A threonine at the start of a helix, just past a loop bearing a tyrosine and a phenylalanine, marked this site on the target, a Bacteroidota protein annotated as a nuclear pore complex subunit. The design set against it was a helical minibinder of 74 residues. All structures were computed, as was every judgment of whether a mutation strengthened, weakened or preserved binding; nothing was measured.

Target sequence: METIEIVGTNKSPFVKFDAEVGLIEIKGRSAIENTIEFYKPLVEWISLYRSSPKASTEIKIYLEYFNTATSKCLTDLFKEIDALFKDGYQVNFNWYYEDEDILESGQDYQSFLKVPFNMVELEIAD

Starting binder sequence: GMTVDEEIEELLEEAYEIAERAGVDSSSDLFERMLEVFEREMERRGADEEEYARLEKVFRKEFLKALAEWEKRN

Predicted complex (target, then binder):
């Protein structure tokens, strides 16, 4: 299965999806104009990964910022990860946050999914 | 009285209630309905780029809250 690696910009996140080790990572800022076009292939990748996944998959979601259109697309993506968990595989879902607004967003997602989120607070340097 | 943020929050909460009562078919449908209300209000207020960007964060928070409620029902 083909690895996805997308270099991040100030408007689009870094993405690393690797089926050989079971890694799904999205990091940075998501303020993309054509959000569906960016996230649809990522959702499709996870759907295909679920047909022959690793026993344990590591999820790393660190979004410094994301716009409302991204929040809709992430719902589809997280539902695919939730389905992996509901299929009986180990899913280590890490939601990284720097502020309360991002924490609350993660809590909202967790509230309608079965996969437990590990909420990881990032330290802010003085 | 109410802050601008509180006014937007209340408006979007009402938008969700109206949309849910009318029948929301998908998360995309919910998003588009709430976005329309938010955009109309930004136009009515004459929000500049800075104010729009600030209030869009309020929209994101209210949308995710509404989405979570809707998803738990479906």

That threonine, target Thr68, lay among the binder's Phe31, Glu56, Phe59, Arg60 and Phe63. Phe31 came from the binder's second helix and the others from its third, which continued across the site, setting Leu64 against target Phe66 and Tyr109 and ending near target Phe112. Each variant was made from, and compared with, the best design so far, called the parent. Residues below belong to the binder unless marked as the target's.

With Ser27→Gly + Leu67→Tyr in place, predicted binding was far weaker than for the parent. Ser27 had only grazed target Lys72 and Asp76, while Leu67 had rested on target Thr75. The variant had no reliable pose, so its contacts were unknown. Glycine can loosen a helix and tyrosine needs more room than leucine, so either might have been responsible.

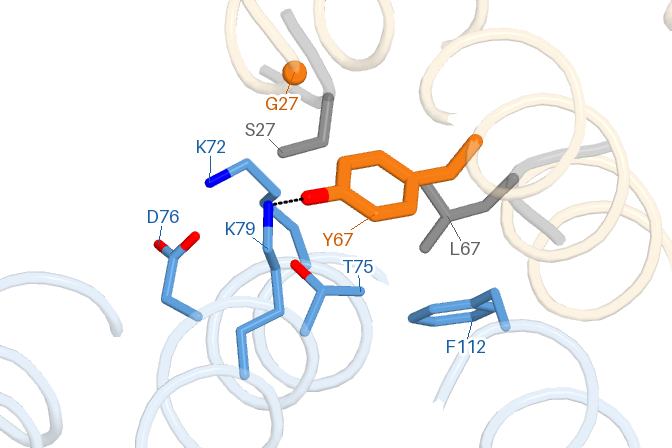
Leu67→Tyr and Ser27→Gly near target Lys72, Thr75, Asp76, Lys79 and Phe112, with old side chains gray, new ones orange and target residues blue. Each close-up shows one of several predicted models, with close polar atoms joined by dashes; the description keeps to bonds found in a majority of the models.

Carrying Ser28→Tyr + Leu64→Asn, the binder plausibly bound much worse, according to the modelling. Ser28 had hydrogen-bonded to target Lys72, and Leu64 had nestled among target Phe66, Ser71, Ser105, Asp108 and Tyr109. No dependable pose emerged, but a polar asparagine would probably be a poor substitute for leucine between aromatic rings.

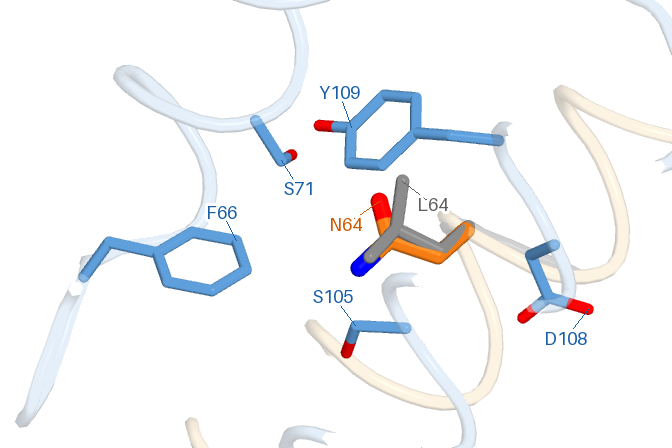
Leu64→Asn, laid onto the parent's pose, among target Phe66, Ser71, Ser105, Asp108 and Tyr109.

The binder with Lys61→Arg + Lys72→Asn was expected to bind less avidly than the parent. Arg61 kept the positive charge but lost the salt bridge to target Asp101, merely brushing target Glu104 and Asp108. Lys72 had lain against target Ser111 and Phe112; the shorter asparagine still touched that ring and hydrogen-bonded to the serine's backbone. The new bond apparently did not cover the losses.

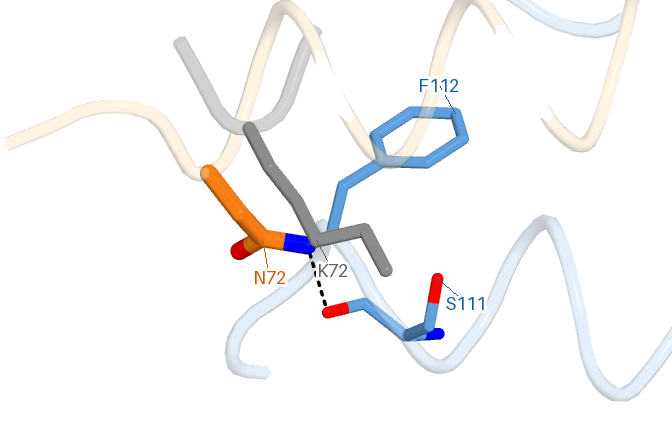
Lys72→Asn beside target Ser111 and Phe112.

With Lys61→Tyr + Leu64→Phe, computed binding fell far below the parent's, and the binder could not be placed with confidence. Tyrosine could not reproduce the salt bridge from Lys61 to target Asp101. Phenylalanine kept position 64 hydrophobic, but may have been too bulky for the space beside target Phe66 and Tyr109.

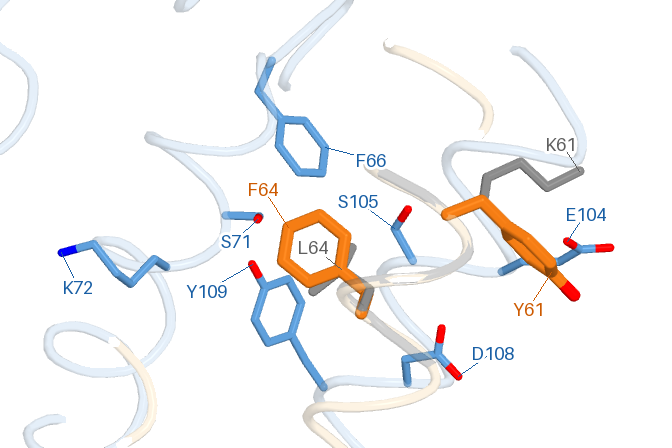
Leu64→Phe and Lys61→Tyr, laid onto the parent's pose, near target Phe66, Glu104, Ser105, Asp108 and Tyr109.

Phe63→His + Lys72→Asn gave a binder predicted to hold the target less well. Phe63 had covered target Thr68 and Lys72, whereas the smaller, more polar histidine only skimmed target Ser71. Asn72 touched target Phe112 alone. Hydrogen bonds from Ser28 to target Lys72 and from Glu56 to target Tyr65 also disappeared, suggesting a disturbance beyond the mutated positions.

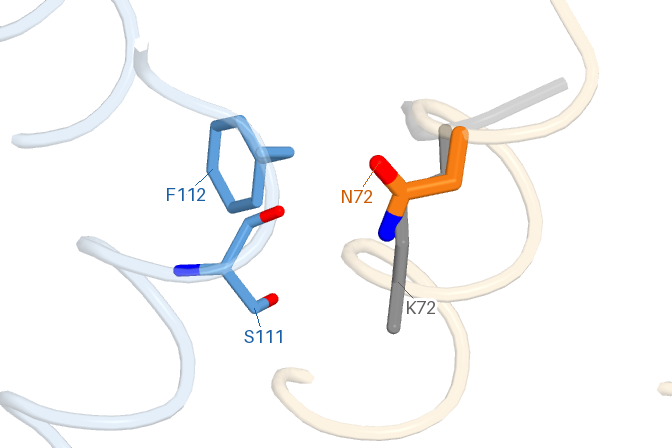
Lys72→Asn next to target Ser111 and Phe112.

The Ser27→Asp + Ala68→Met variant was expected to bind far less avidly than the parent. Asp27 gained a salt bridge to target Lys72 but sat close to the like charge of target Asp76. Met68 kept alanine's contact with target Phe112 and lost the one with target Asp108. Arg60 and Phe63 each gave up a contact with target Thr68, perhaps because the long methionine displaced the helix.

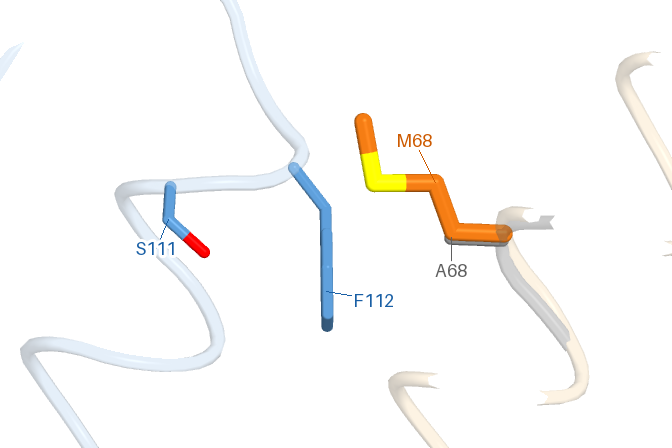
Ala68→Met near target Ser111 and Phe112, with the parent laid onto the variant's pose.

With Lys61→His + Phe63→Lys in place, predicted binding was much weaker than for the parent. There was no trustworthy pose to interpret. A mostly neutral histidine would pair poorly with target Asp101, however, and Lys63 would bring a positive charge where a ring had lain against target Lys72.

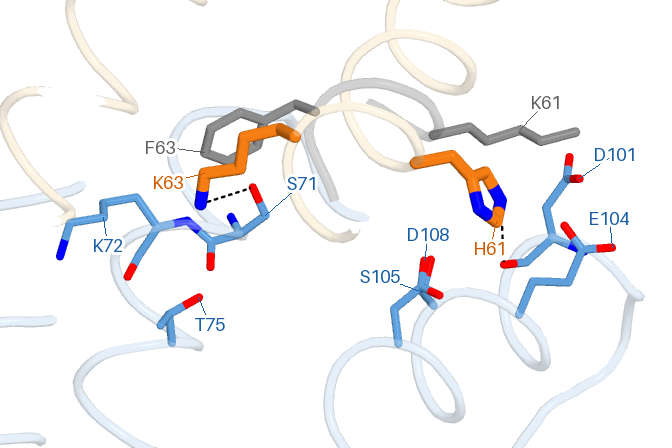
Phe63→Lys and Lys61→His near target Ser71, Lys72, Thr75, Asp101 and Glu104.

Given Glu56→Asp + Leu67→Ser, the binder was modelled as binding far better. Glu56 had hydrogen-bonded to target Tyr65 and to the side chain and backbone of target Thr68. Asp56, one carbon shorter, let go of the tyrosine, kept both threonine bonds, added another through its own backbone and packed against target Asn67. Ser67 gave up leucine's contact with target Thr75, and Ser28 lost its hydrogen bond.

Aspartate is well suited to the start of a helix, where backbone NH groups lack partners. It was therefore the likelier source of the gain, although neither mutation was tested alone. This variant became the parent.

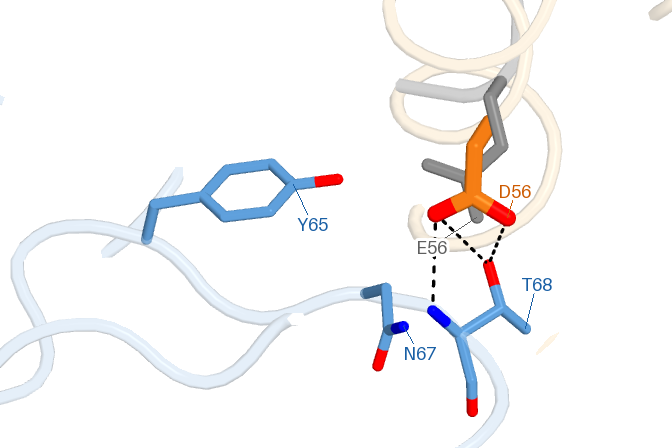
Glu56→Asp beside target Tyr65, Asn67 and Thr68.

The binder with Ser67→Leu + Lys72→Asn was predicted to bind far less avidly than this new parent. Leucine regained its contact with target Thr75. Asn72 hydrogen-bonded to target Ser111 but no longer lay on target Phe112. Losing lysine's long carbon chain from that ring may have mattered, though these small changes hardly explained so large a drop.

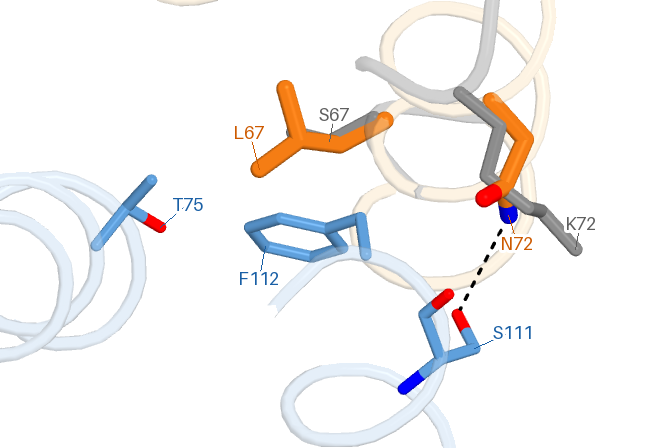
Lys72→Asn and Ser67→Leu near target Thr75, Ser111 and Phe112.

With Ser27→Asp + Phe31→Leu + Glu71→His, computed binding was again far weaker. Leu31 touched target Lys72 and Thr75, abandoning the ring's contacts with target Thr68 and Ala69. His71 stayed on target Phe112 but lost glutamate's salt bridge to target Lys79, which paired with Asp27 instead. Leu64 and Ala68 also shed contacts, so the new charge pair seemed poor compensation.

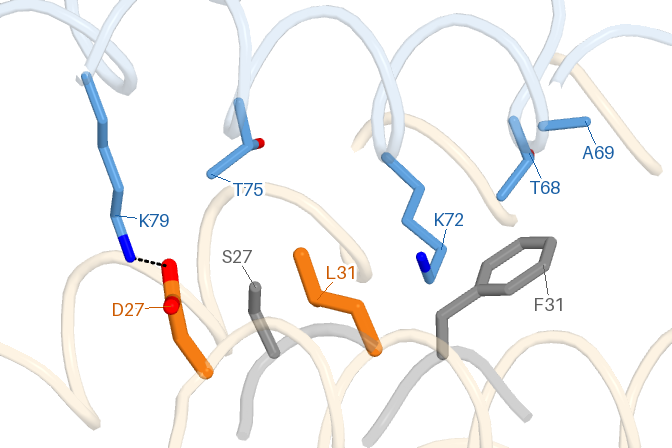
Phe31→Leu and Ser27→Asp near target Thr68, Ala69, Lys72, Thr75 and Lys79.

Bearing Phe59→Leu + Arg60→Lys + Lys72→Asn, the binder was predicted to bind much worse. Leu59 still touched target Thr68. Lys60 preserved arginine's contacts, including the hydrogen bond to the backbone of target Phe66, and added target Ser71. Asn72 scarcely reached target Ser111 and Phe112, the clearest local loss, although the three effects could not be separated.

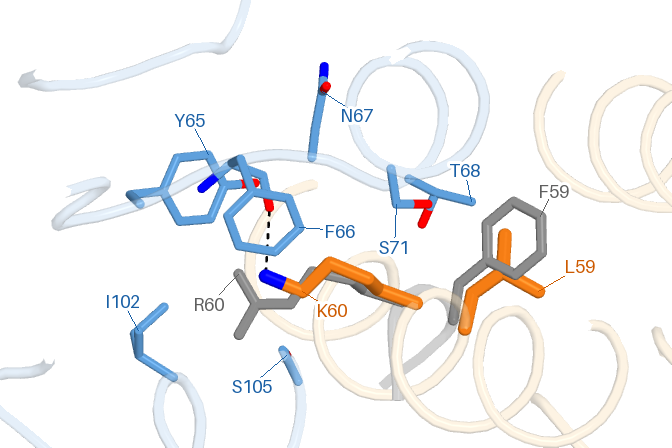
Arg60→Lys and Phe59→Leu near target Phe66, Asn67, Thr68 and Ser71.

The Asp56→Thr + Lys65→Arg variant was expected to bind far less avidly than the parent. Position 65 went from grazing target Asp108 to making no stable contact. Thr56 still met target Asn67, but all of aspartate's hydrogen bonds to target Thr68 vanished, and Arg60 lost its hold on that residue too. This pointed to the network around the threonine as an anchor.

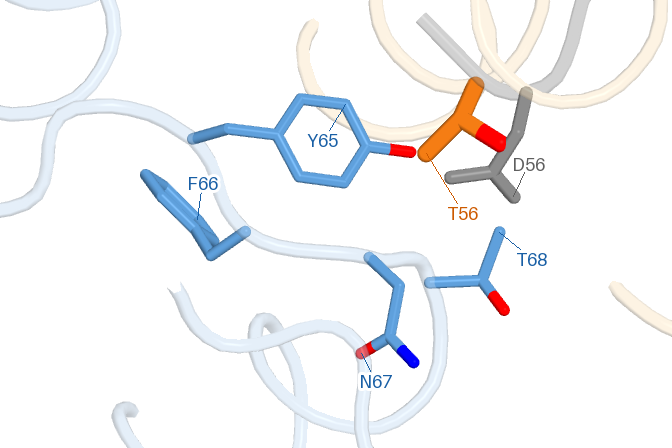
Asp56→Thr beside target Tyr65, Phe66, Asn67 and Thr68.

With Lys57→Leu + Lys65→Phe + Ala68→Leu in place, predicted binding was far below the parent's. Leu57 lay on target Tyr65 as lysine had, Phe65 found no lasting partner, and Leu68 touched target Phe112. Meanwhile Leu64 drew away from target Phe66 and Ser71. As with methionine earlier, a larger residue at position 68 may have kept the helix from settling.

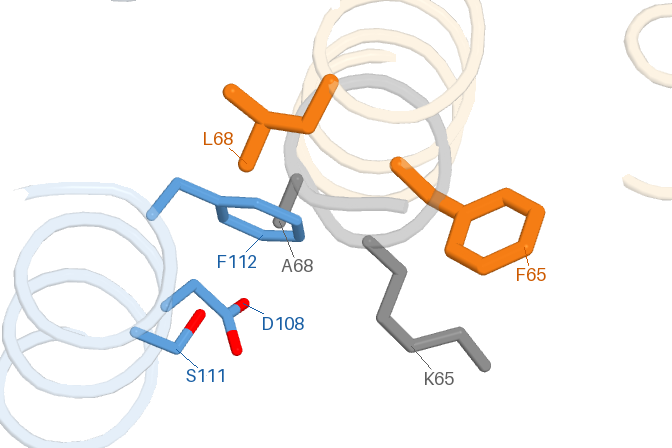
Ala68→Leu and Lys65→Phe near target Asp108, Ser111 and Phe112.

Lys57→Glu + Phe59→Lys produced a binder modelled as binding much worse. Glu57 lost the contact with target Tyr65. Lys59 still reached target Thr68, but offered a flexible, charged chain in place of a broad ring. Nearby, Asp56 lost its contact with target Asn67 and its backbone hydrogen bond to target Thr68, suggesting that the anchor depended on its neighbors.

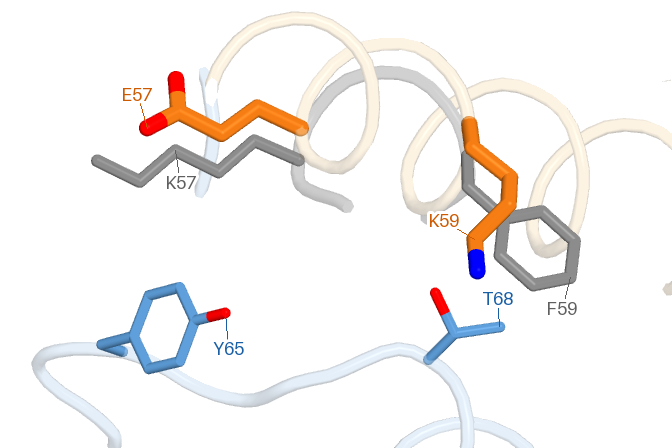
Lys57→Glu and Phe59→Lys beside target Tyr65 and Thr68.

The binder with Phe59→Tyr + Phe63→Leu + Lys72→Ser was expected to bind far less avidly. Tyr59 stayed on target Thr68, but Leu63 hardly met it, where phenylalanine had spanned target Thr68, Ser71 and Lys72. Ser72 lost contact with the target, and Phe31 slid off target Thr68 and Ala69. The two smaller side chains probably left too much surface uncovered.

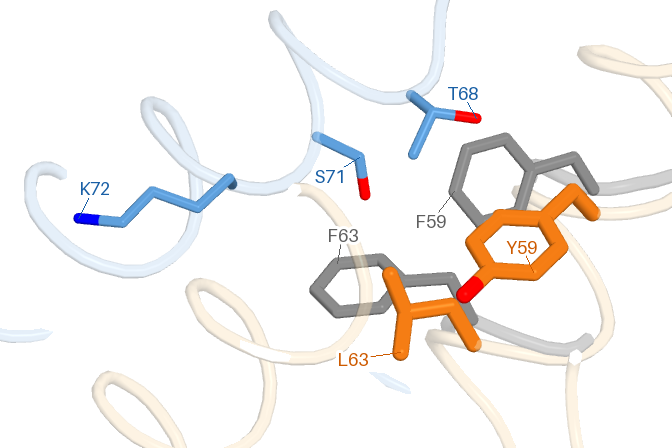
Phe63→Leu and Phe59→Tyr near target Thr68, Ser71 and Lys72.

With Phe31→Thr + Lys65→Tyr, computed binding was much weaker than for the parent. Tyr65, like the lysine before it, only skimmed target Asp108. Thr31 kept target Lys72 but could not reach target Thr68 or Ala69. Leu35 took up those contacts, apparently without making up for the missing ring.

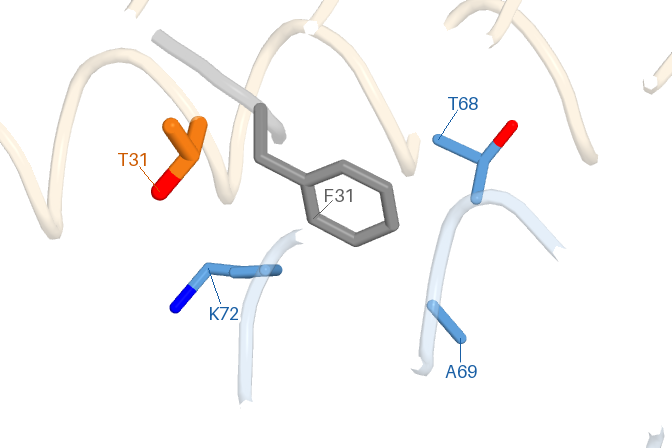
Phe31→Thr facing target Thr68, Ala69 and Lys72.

Carrying Phe31→Tyr + Arg60→Lys + Ser67→Leu, the binder was predicted to bind better. Tyr31 preserved the ring's contacts with target Thr68, Ala69 and Lys72. Lys60 kept the hydrogen bonds to target Phe66 and Thr68 and added packing on target Ser71. Leu67 reached target Thr75 and Phe112, and Ser28 regained its bond to target Lys72, though Asp56 left target Asn67 and Leu64 left target Phe66.

Fuller packing may have explained the gain, but no single mutation could take the credit. Lys60 and Leu67 had each appeared in a much poorer variant, both times alongside Asn72. All three mutations were carried into the new parent.

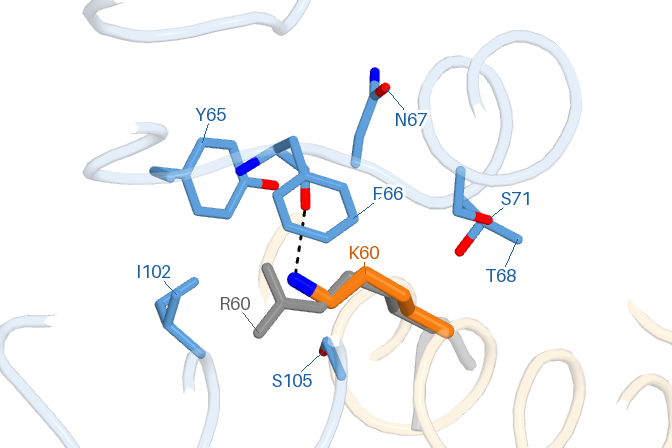
Arg60→Lys near target Phe66, Asn67, Thr68 and Ser71.

The binder with Tyr31→Phe + Asp56→Lys was expected to bind far less avidly than that parent, and yielded no credible pose. Phenylalanine had served at position 31 in earlier parents, so suspicion fell on Lys56. Its positive amine could not accept hydrogen bonds from target Thr68 as aspartate had.

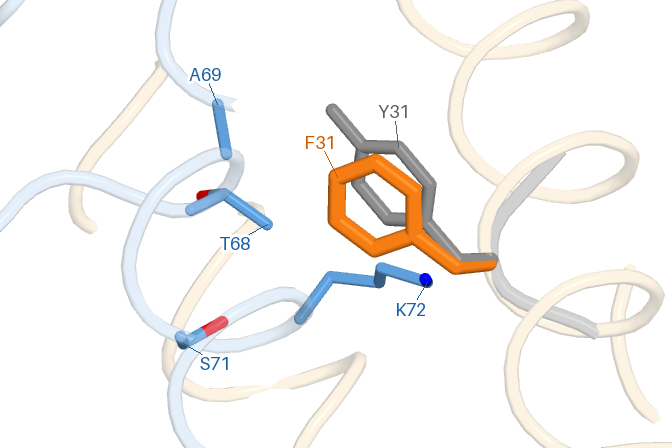
Tyr31→Phe, laid onto the parent's pose, near target Thr68, Ala69, Ser71 and Lys72.

With Asp56→Asn + Lys61→Arg + Phe63→His in place, predicted binding was far weaker, and the pose was too uncertain to read. Lys61 had only brushed target Glu104 in this parent. The likelier costs were removing the charge that faced target Thr68 and replacing the phenylalanine that covered target Thr68 and Lys72.

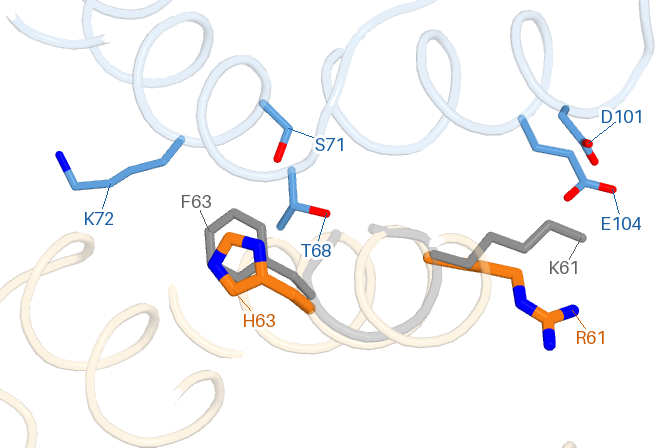
Phe63→His and Lys61→Arg near target Thr68, Ser71, Lys72, Asp101 and Glu104.

The best design overall thus differed from the start by Phe31→Tyr + Glu56→Asp + Arg60→Lys, position 67 having returned to leucine. Its interface was modelled with confidence, and it was predicted to bind far better than the starting binder.

Final binder sequence: GMTVDEEIEELLEEAYEIAERAGVDSSSDLYERMLEVFEREMERRGADEEEYARLDKVFKKEFLKALAEWEKRN

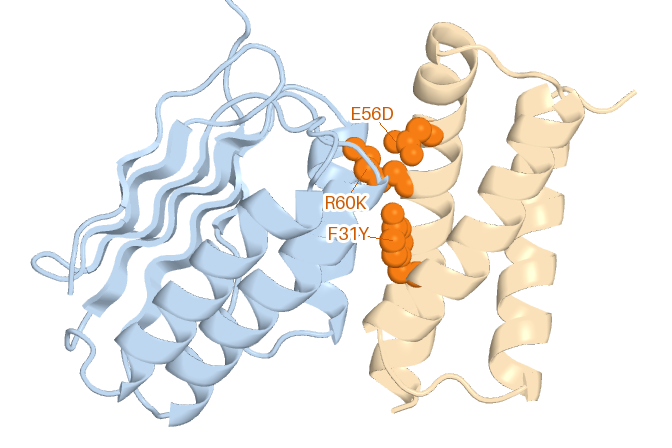
The whole final complex, with the target pale blue, the binder pale orange and side chains that differ from the start shown as orange spheres.

Because mutations always came in groups, the preferences at single positions remained inferences. Above all, the predictions favored a close fit around target Thr68. That meant aspartate at binder position 56 to hydrogen-bond with it, lysine or arginine at 60 to reach the backbone of target Phe66, and aromatic cover from phenylalanine or tyrosine at 31 and phenylalanines at 59 and 63.

Farther along the helix, they favored leucine at 64 against target Tyr109, a small alanine at 68, glutamate at 71 opposite target Lys79, and a long lysine at 72 across target Ser111 and Phe112. Lys57 lay on target Tyr65, while position 67 accommodated leucine or serine. The changes to avoid were those that accompanied weaker predicted binding: removing the acid at 56, giving up the phenyl rings around the threonine, making position 64 polar or bulkier, enlarging 68 and shortening 72. New salt bridges at the rim did not rescue variants that had lost central contacts.